# How a three-helix minibinder reads the proline-glycine turn of a PadR regulator

The residue that gives this site its character is a tyrosine. It sits on a helix just past a proline-glycine turn, offering a flat aromatic face with a polar hydroxyl at its edge. Around it are a second exposed tyrosine, the bare backbone of the turn, and a patch of arginine and lysine. A good binder has to satisfy greasy, polar and charged neighbors together.

The target is a PadR family transcriptional regulator from Bacillota, a family of DNA-binding proteins. The binder is an 84-residue minibinder.

Target sequence: MSYSDSPMTEAMYYILLALMNPNHGYQLMALIDQVSKGRIKMGPGTLYGVLTRLQKDELIVIVNDDGRRKTYAITEDGKAALKTEYKRLKDMIKDGSLLEERQ

Starting binder sequence: NKKLLKILKEMVKEAKELLKEVEGLEQYDEEYEEELEKKFKKVDKLFKKAEKGEDDDEEIEELIDEFEDFFEDLFDVIERKRNQ

Modelled complex:
């Protein structure tokens, strides 16, 4: 348990998912919109607020391979947290299948 | 391009709102808050120039990078004030 006790937010989930490949911050807004098929409209304030928190929690790091622009990358702890949340969501969907079929 | 300018416009809007949030929390360190205000005015002026279509894509990307840095400064301040 190297991450917060709080559940991972939807914003945290999609930011980590988008950073499975290193990327610049502002490009994440377009990538998250694409990956979520328009369901997640992330503005800059939310994006950079969550990036700051994820960096503080060491789930991402800044790697600067072009020398000027910040590039963010997911850490091994970030990948582990993302995978743990993914499994949790899959289990919740399985548990809720009653609502789709037998209800 | 049009997509970059849209991103920049949203960054400016949200940076302005966050700056007001910082100023409304508690006074103190008026010197530091004055530096944040000065930095915002500088980049906002450049944004208004870009909005008039006078900048190329590379210039707009550089301005986006400056707003990214400004956002990080803002969230550093917000985190410090909330943790006091």
């Amino acid at each position: 348990m190297s991450y917060s006790d709080s559940p991972m937010t939807e914003a945290m989930y999609y930011i980590l998912l988008a950073l499975m490949n290193p990327n610049h911050g502002y490009q994440l807004m377009a990538l998250i919109d694409q990956v979520s098929k328009g369901r997640i409209k992330m503005g800059p304030g939310t994006l950079y607020g969550v990036l700051t928190r994820l960096q503080k929690d060491e789930l991402i790091v800044i790697v600067n391979d072009d020398g000027r622009r910040k590039t963010y990358a997911i850490t091994e702890d970030g990948k582990a947290a993302l995978k743990t949340e993914y499994k949790r969501l899959k289990d919740m969907i399985k548990d809720g299948s009653l609502l789709e079929e037998r209800q | 391009n049009k997509k970059l300018l849209k991103i920049l416009k949203e960054m400016v809007k949200e940076a302005k709102e966050l700056l007001k949030e910082v100023e409304g929390l508690e006074q103190y360190d008026e010197e530091y808050e004055e530096e944040l205000e000065k930095k915002f005015k500088k980049v906002d002026k450049l944004f208004k120039k870009a909005e008039k279509g006078e900048d190329d894509d590379e210039e707009i990307e550089e301005l986006i990078d400056e707003f990214e840095d400004f956002f990080e400064d803002l969230f550093d301040v917000i985190e410090r004030k909330r943790n006091q």

The central tyrosine is the target's Y48, the turn is P44 and G45, and the second tyrosine is Y26. The basic patch includes R69 and K70, with K56 farther along. The starting binder met all this with helices 1 and 3. Its L4, I7 and I64 lay against Y26, M11 and F71 covered P44 and Y48, and F75 touched Y48 and G49. A row of acids on helix 3 faced the basic patch.

Everything said here about structure and binding was computed from models; none of it was measured.

Each round below was compared with the running best, which at first was the starting binder.

## The turn at P44 and G45

Round 1 combined L18Y + F71L. The binder's L18, on helix 1, only grazed G45, while F71, on helix 3, was pressed against P44 and Y48. Applied to this binder, L18Y + F71L yielded a looser predicted binder of the target, so the running best stayed put. The model gave no trustworthy placement for either new side chain, so new contacts can't be described. One plausible factor is that leucine, though greasy, lacks the flat ring that phenylalanine offered to P44 and Y48. The pair was never split, so L18Y may share the blame.

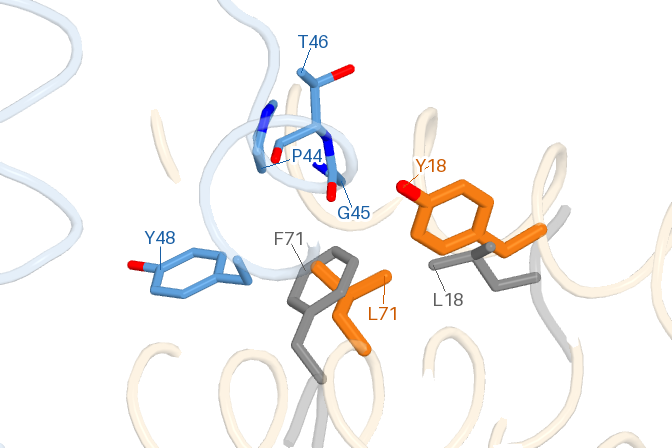
Close-up of L18Y and F71L, with the old side chains in gray, the new ones in orange and the target's P44, G45, T46 and Y48 in blue. Throughout, dashed lines are the polar contacts of just the one model drawn; some don't hold up in repeat predictions, and the text doesn't count them.

Round 2 paired F71T + E79D. F71 was the same aromatic contact as before. E79, near the far end of helix 3, lay along the target's K56 and formed a salt bridge with it. Next to the running best, the F71T + E79D variant was predicted to bind the target worse, and it was dropped. Again the modelled interface was too uncertain to read. Threonine is smaller and more polar than phenylalanine, which probably suits the P44 and Y48 surface less well, but the shortened acid at 79 could also have contributed.

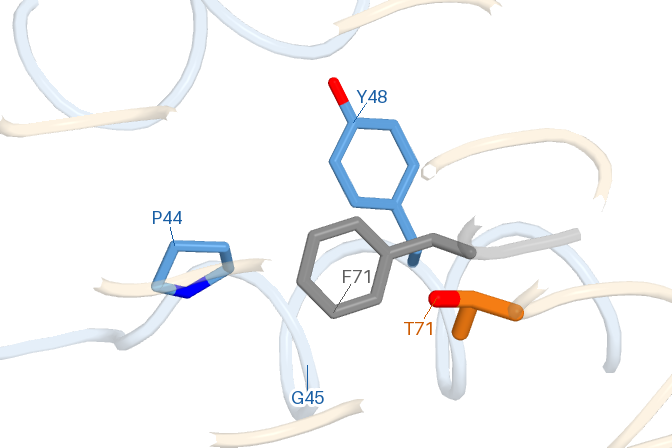
Close-up of F71T beside the target's P44, G45 and Y48.

Round 3 was a single mutation, E10D. E10 sat on helix 1 with its side chain against P44. The readout: mut E10D | predicted affinity flag: FLAT. The two designs came out about the same, and the running best was kept. D10 still touched P44. Elsewhere, E68 lost its hydrogen bond to the backbone of Y26, and E79 no longer lay against K56. The likely reason for the small effect is that the swap kept the negative charge and changed only the length by one carbon.

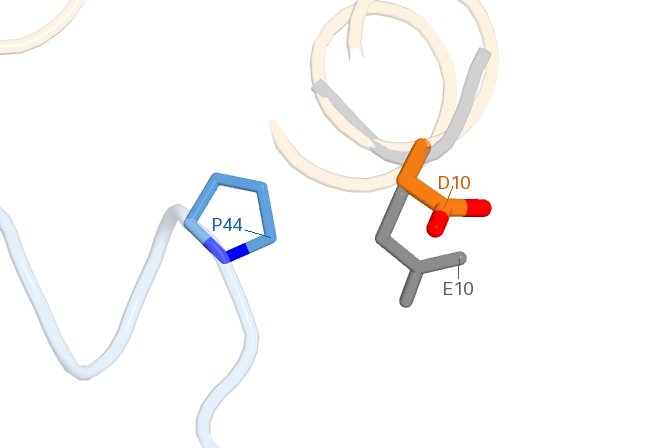
Close-up of E10D beside the target's P44.

Round 4 brought E14K + E68D. E14, on helix 1, touched G43 and P44 and hydrogen-bonded to the backbone of G45. E68, on helix 3, hydrogen-bonded to the backbone of Y26 and to Y48, and also lay against Y48. So here's the deal with the E14K + E68D variant: it was predicted to bind the target worse, and neither mutation was carried forward. No reliable contacts came out of the model for K14 or D68. Lysine reverses the charge at 14 on a target already rich in positive charge, which may have hurt. The effect of shortening E68 can't be separated from that.

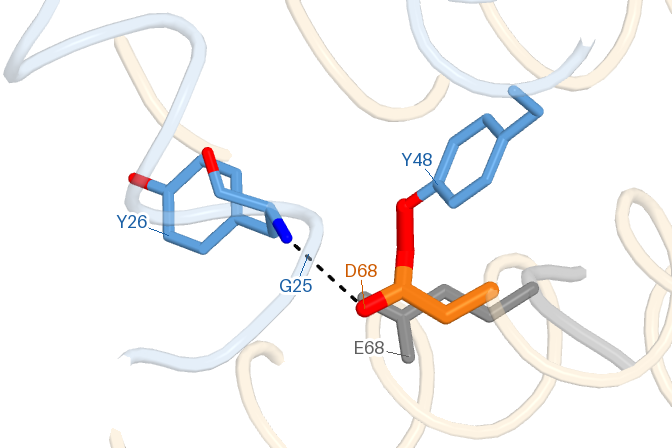
Close-up of E68D beside the target's G25, Y26 and Y48.

Round 5 joined E10Y + F71S. E10 contributed its contact with P44, and F71 its contacts with P44 and Y48. With E10Y + F71S installed, the binder was expected to prove a far inferior one, and the running best stood. Neither new residue had a dependable position in the model. Serine removes nearly all of the greasy surface at 71, a reasonable suspect for a drop this large, though the bulky tyrosine at 10 was never tested alone.

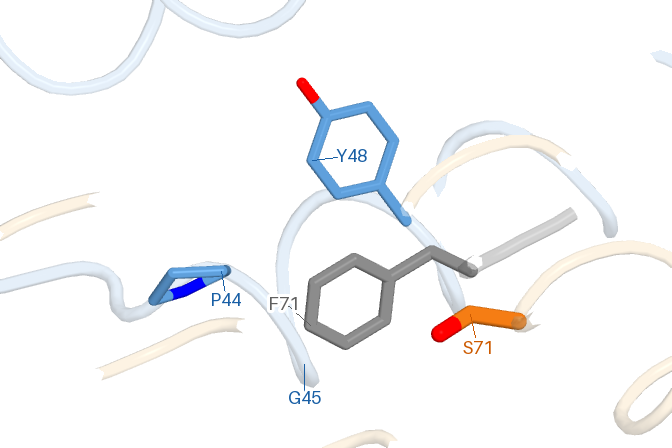
Close-up of F71S, laid onto the earlier design's pose, beside the target's P44, G45 and Y48.

Round 6 stacked E14N + L18K + E72D. E14 held the backbone of G45 and touched G43 and P44, and L18 brushed G45. E72, on helix 3, formed a salt bridge with K70, lay against it, and hydrogen-bonded to Y72 of the target. Applied to this binder, E14N + L18K + E72D yielded a looser predicted binder, so all three were left behind. The model was unsure of the whole arrangement. Asparagine and lysine each made helix 1 less negative near a basic target, which may have counted against the trio, but no single mutation can be blamed.

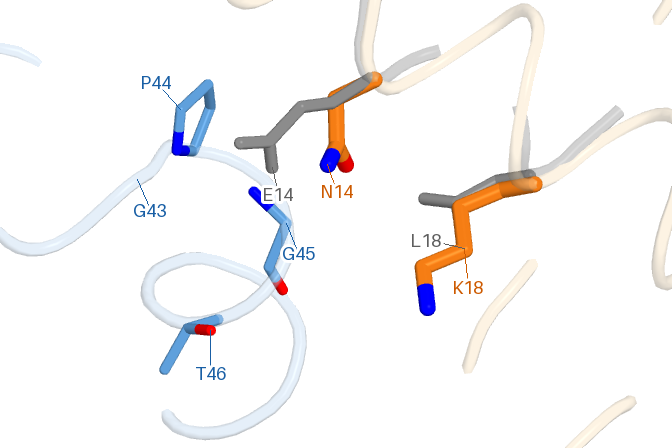
Close-up of E14N and L18K beside the target's G43, P44, G45 and T46.

## The arginine at R69

Round 7 moved to the start of helix 3 with E61L + E62D. E61 formed a salt bridge with R69, and its neighbor E62 had no lasting contact with the target. Next to the running best, the E61L + E62D variant was predicted to bind the target better. Both mutations were carried forward. L61 now lay against Y26 and R69, and D62 formed a salt bridge with R69. The probable gain is that greasy contact was added while an acid still paired with the arginine. The two were not tested apart.

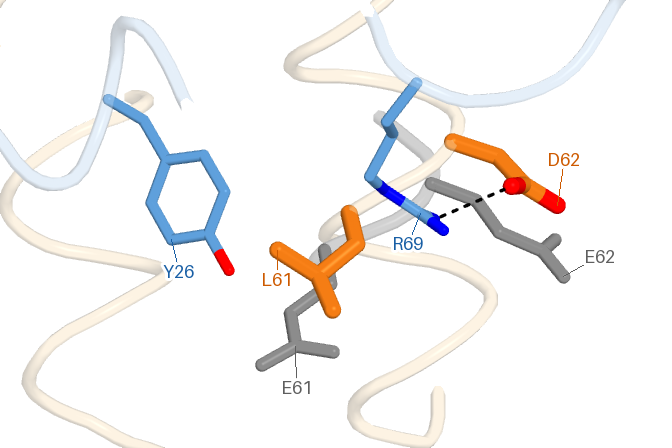
Close-up of E61L and E62D beside the target's Y26 and R69.

## Back at the turn

Round 8 tried L18F + F71H on the new running best. L18 still made only a glancing contact with G45, and F71 still covered P44 and Y48. The readout: mut L18F + F71H | predicted affinity flag: DOWN, and by a large margin. The running best was unchanged. No new contact could be assigned with confidence. Histidine keeps an aromatic ring but is more polar than phenylalanine, so a ring alone may not be enough at 71. L18F came along with it, which leaves the cause open.

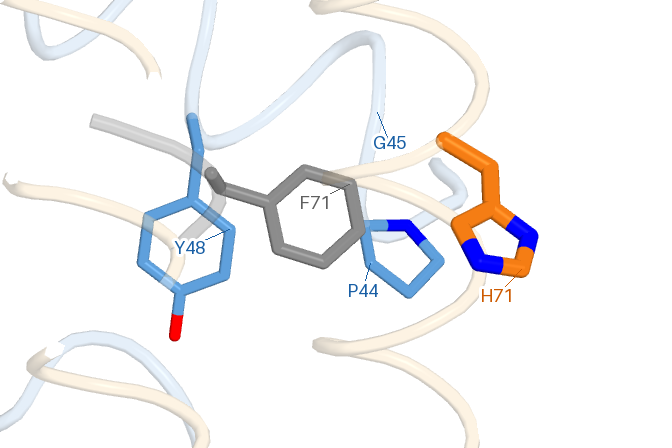
Close-up of F71H, laid onto the earlier design's pose, beside the target's P44, G45 and Y48.

Round 9 was E14D alone. E14 touched G43 and P44, and its side chain hydrogen-bonded to the backbone of G45. So here's the deal with the E14D variant: it was predicted to bind the target better, and D14 joined the running best. The hydrogen bond to the G45 backbone survived, and D14 now lay against G45 instead of G43 and P44. A likely reason is that aspartate keeps the acid while being shorter and less floppy, so less freedom is lost in holding that bond.

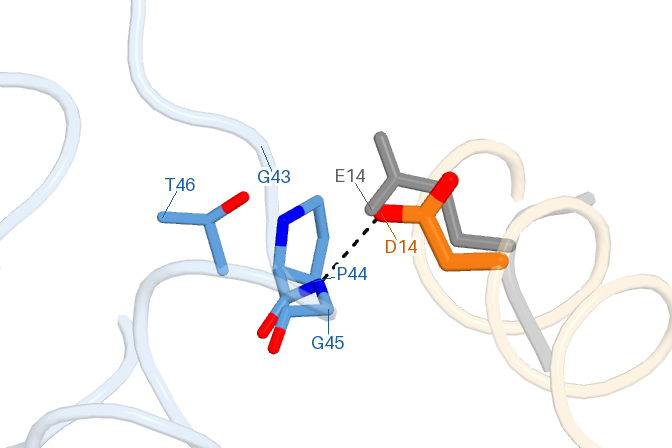
Close-up of E14D beside the target's G43, P44, G45 and T46.

## The face of helix 3

Round 10 changed three helix 3 residues, D65E + F71I + F75T. D65 lay against R69 and formed a salt bridge with it. F71 touched P44, G45 and Y48, and F75 touched Y48 and G49. With D65E + F71I + F75T installed, the binder was expected to prove a far inferior one, and it was set aside. E65 still touched R69 but no longer made the salt bridge, I71 kept P44 and Y48 but not G45, and T75 kept only G49. E68 also lost its hydrogen bond to Y48. Some contacts were gained: D14 with P44, E72 with Y72, and E79 with R53. The missing charge pair at R69 and the smaller greasy surface at 71 probably outweighed them.

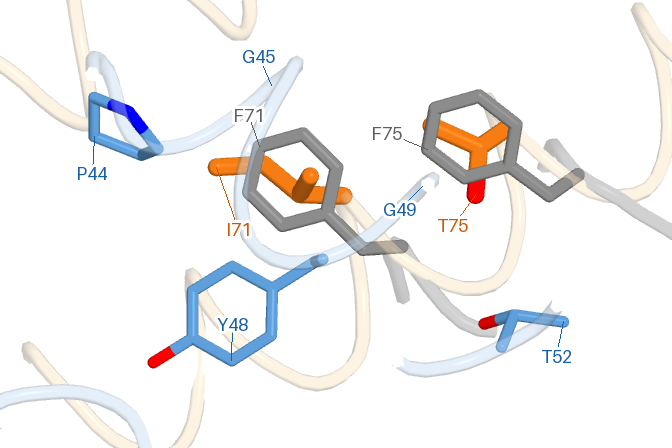
Close-up of F71I and F75T beside the target's P44, G45, Y48, G49 and T52.

Round 11 tested F71N + E72D. F71 had its three contacts at the turn, and E72 made a salt bridge with K70. Applied to this binder, F71N + E72D yielded a far looser predicted binder, and the running best held. The model did not commit to a position for either residue. Asparagine puts a polar amide where a greasy ring had been, the likelier problem, although D72 can't be cleared.

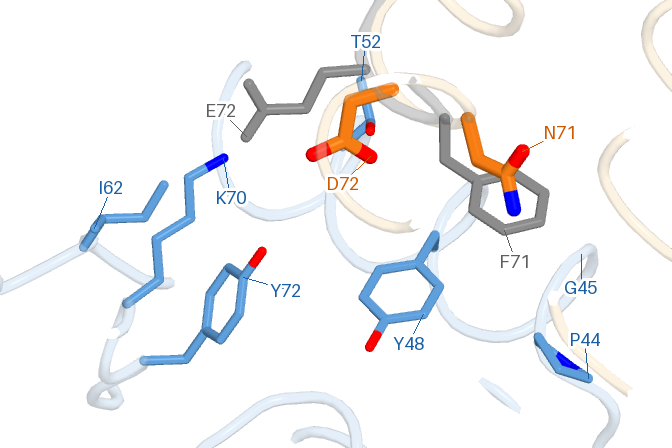
Close-up of F71N and E72D, laid onto the earlier design's pose, beside the target's P44, G45, Y48, T52, I62, K70 and Y72.

Round 12 was I64F on its own. I64 lay against Y26. Next to the running best, the I64F variant was predicted to bind the target worse, so isoleucine stayed. F64 still touched Y26, and F75 even gained a contact with T52. The contacts don't explain this result.

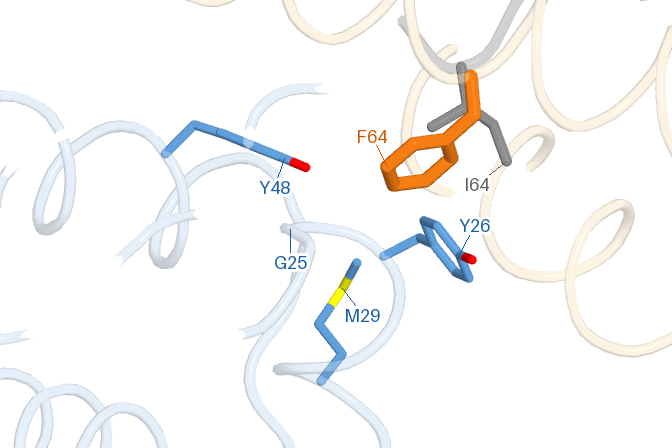
Close-up of I64F beside the target's G25, Y26, M29 and Y48.

## Where helices 1 and 3 meet Y48

Round 13 combined M11F + D65G + F75N. M11, on helix 1, touched P44 and Y48, D65 had its salt bridge with R69, and F75 lay on Y48 and G49. The readout: mut M11F + D65G + F75N | predicted affinity flag: DOWN, and far down. Nothing was carried forward. F11 actually reached more of the target, touching Y26, M29, P44 and Y48. G65 merely skimmed R68, and N75 had only faint contact with G45, Y48 and G49. L4 let go of Y26, and D62 lost its salt bridge with R69, while D14 gained P44 and both E58 and D62 shifted toward R68. Losing the acid at 65 probably weakened the hold on R69, but the three mutations can't be untangled here.

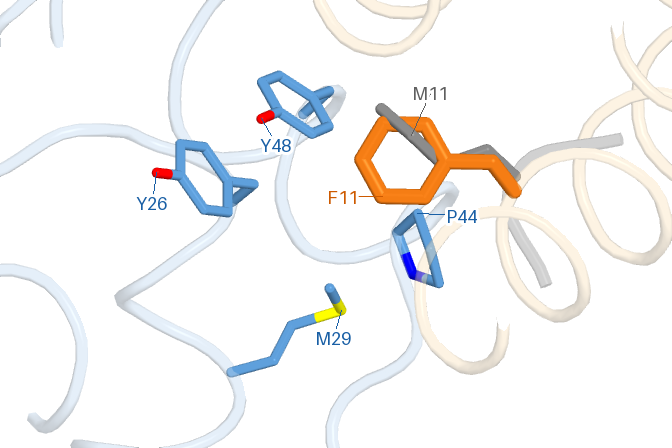
Close-up of M11F beside the target's Y26, M29, P44 and Y48.

Round 14 was K13R. K13, on helix 1, had no lasting contact with the target. So here's the deal with the K13R variant: it was predicted to bind the target about the same, and K13 stayed. R13 made only a faint contact with P44. Swapping one positive side chain for another at the rim would be expected to change little.

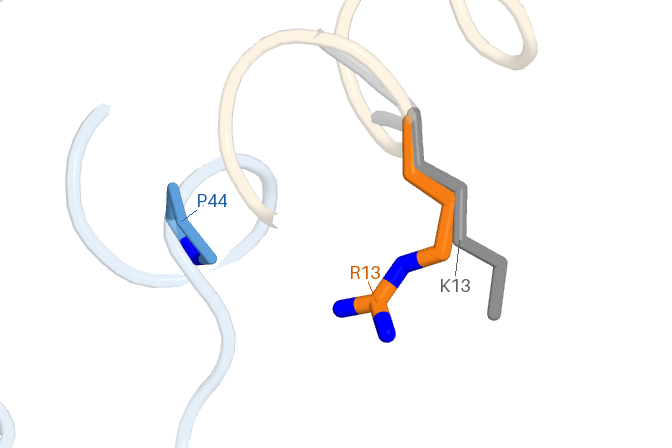
Close-up of K13R beside the target's P44.

Round 15 brought M11F back with two partners, as M11F + E72L + F75S. M11 touched P44 and Y48, E72 held K70 by a salt bridge, and F75 lay on Y48 and G49. With M11F + E72L + F75S installed, the binder was expected to prove a superior one, and all three were carried forward. F11 touched M29, P44 and Y48, L72 lay against Y48 and K70, and S75 moved to T52. D14 gained P44, and E68 gained contact with K70 and a hydrogen bond to Y72. More greasy contact with Y48 from positions 11 and 72 is the likely benefit, shared among mutations that were not separated.

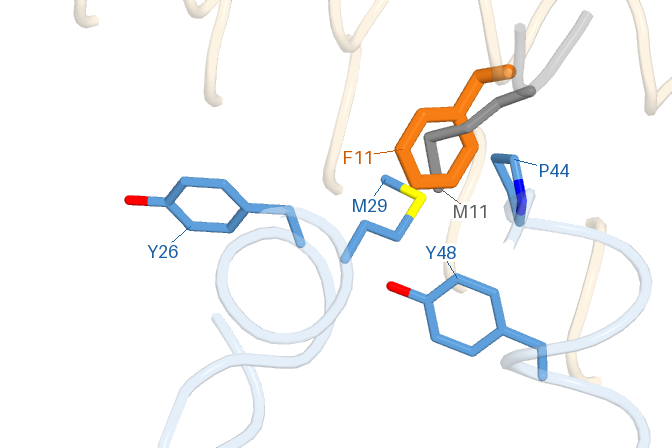
Close-up of M11F beside the target's Y26, M29, P44 and Y48.

Round 16 was E10A + N83A. E10 touched P44, and N83, near the end of helix 3, hydrogen-bonded to K56. Applied to this binder, E10A + N83A yielded a tighter predicted binder, and both were kept. A10 still touched P44, A83 had no lasting contact, and F11 let go of M29. A small greasy residue against proline, with no charge to bury, may explain the gain, but N83A was never tested alone.

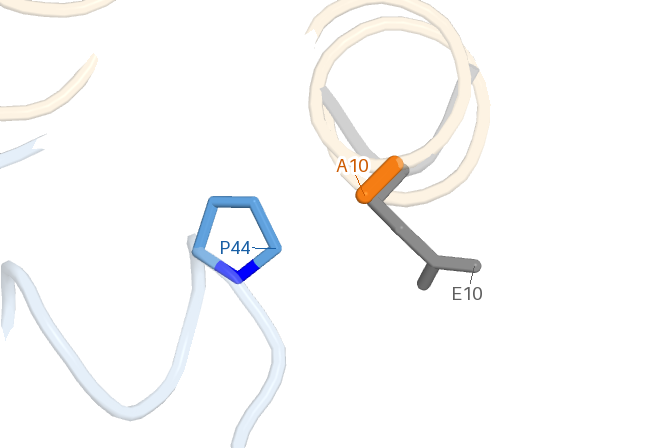
Close-up of E10A beside the target's P44.

That last variant was the best overall, predicted to bind far better than the starting binder. It carried E10A, M11F, E14D, E61L, E62D, E72L, F75S and N83A.

Final binder sequence: NKKLLKILKAFVKDAKELLKEVEGLEQYDEEYEEELEKKFKKVDKLFKKAEKGEDDDEEILDLIDEFEDFFLDLSDVIERKRAQ

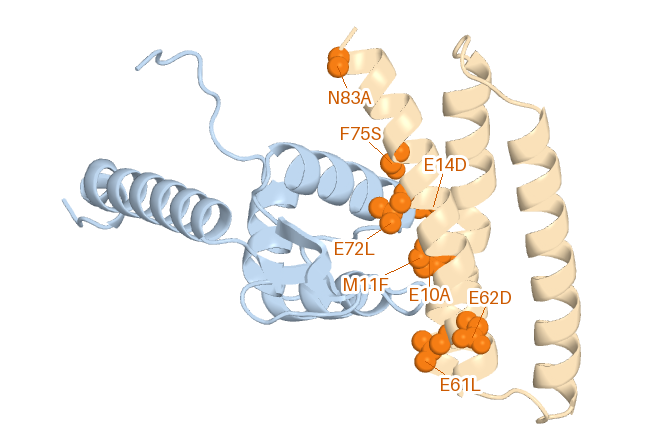
The whole final complex, with the target in pale blue, the binder in pale orange and the side chains that differ from the start shown as orange spheres.

## What this target wants from a binder

The predictions favored a greasy center with acids around it. Position 71 called for phenylalanine: leucine, threonine, serine, histidine, isoleucine and asparagine all appeared in variants that ranked lower, though always alongside other mutations. Position 11 accepted phenylalanine in one good combination and one poor one, so its value depended on, or was masked by, its partners. At 72, leucine appeared in a winning trio, while aspartate appeared only in losing sets.

At the turn, a short acid at 14 was the clearest single lesson, since E14D was tested alone. Lysine and asparagine there came only in weaker combinations. Against P44, position 10 tolerated aspartate and did well with alanine, with the caveat about N83A.

Near Y26, isoleucine at 64 was favored over phenylalanine, and leucine at 61 worked together with aspartate at 62. For R69, it looks wise to keep aspartate at 65, because both glutamate and glycine fell in combinations that ranked far lower. Position 75 was less clear: serine fitted the winning trio, while threonine and asparagine came in poor sets.

What to avoid, on these predictions, is polar or shrunken side chains at 71, added positive charge facing the turn, and the loss of acids that pair with R69.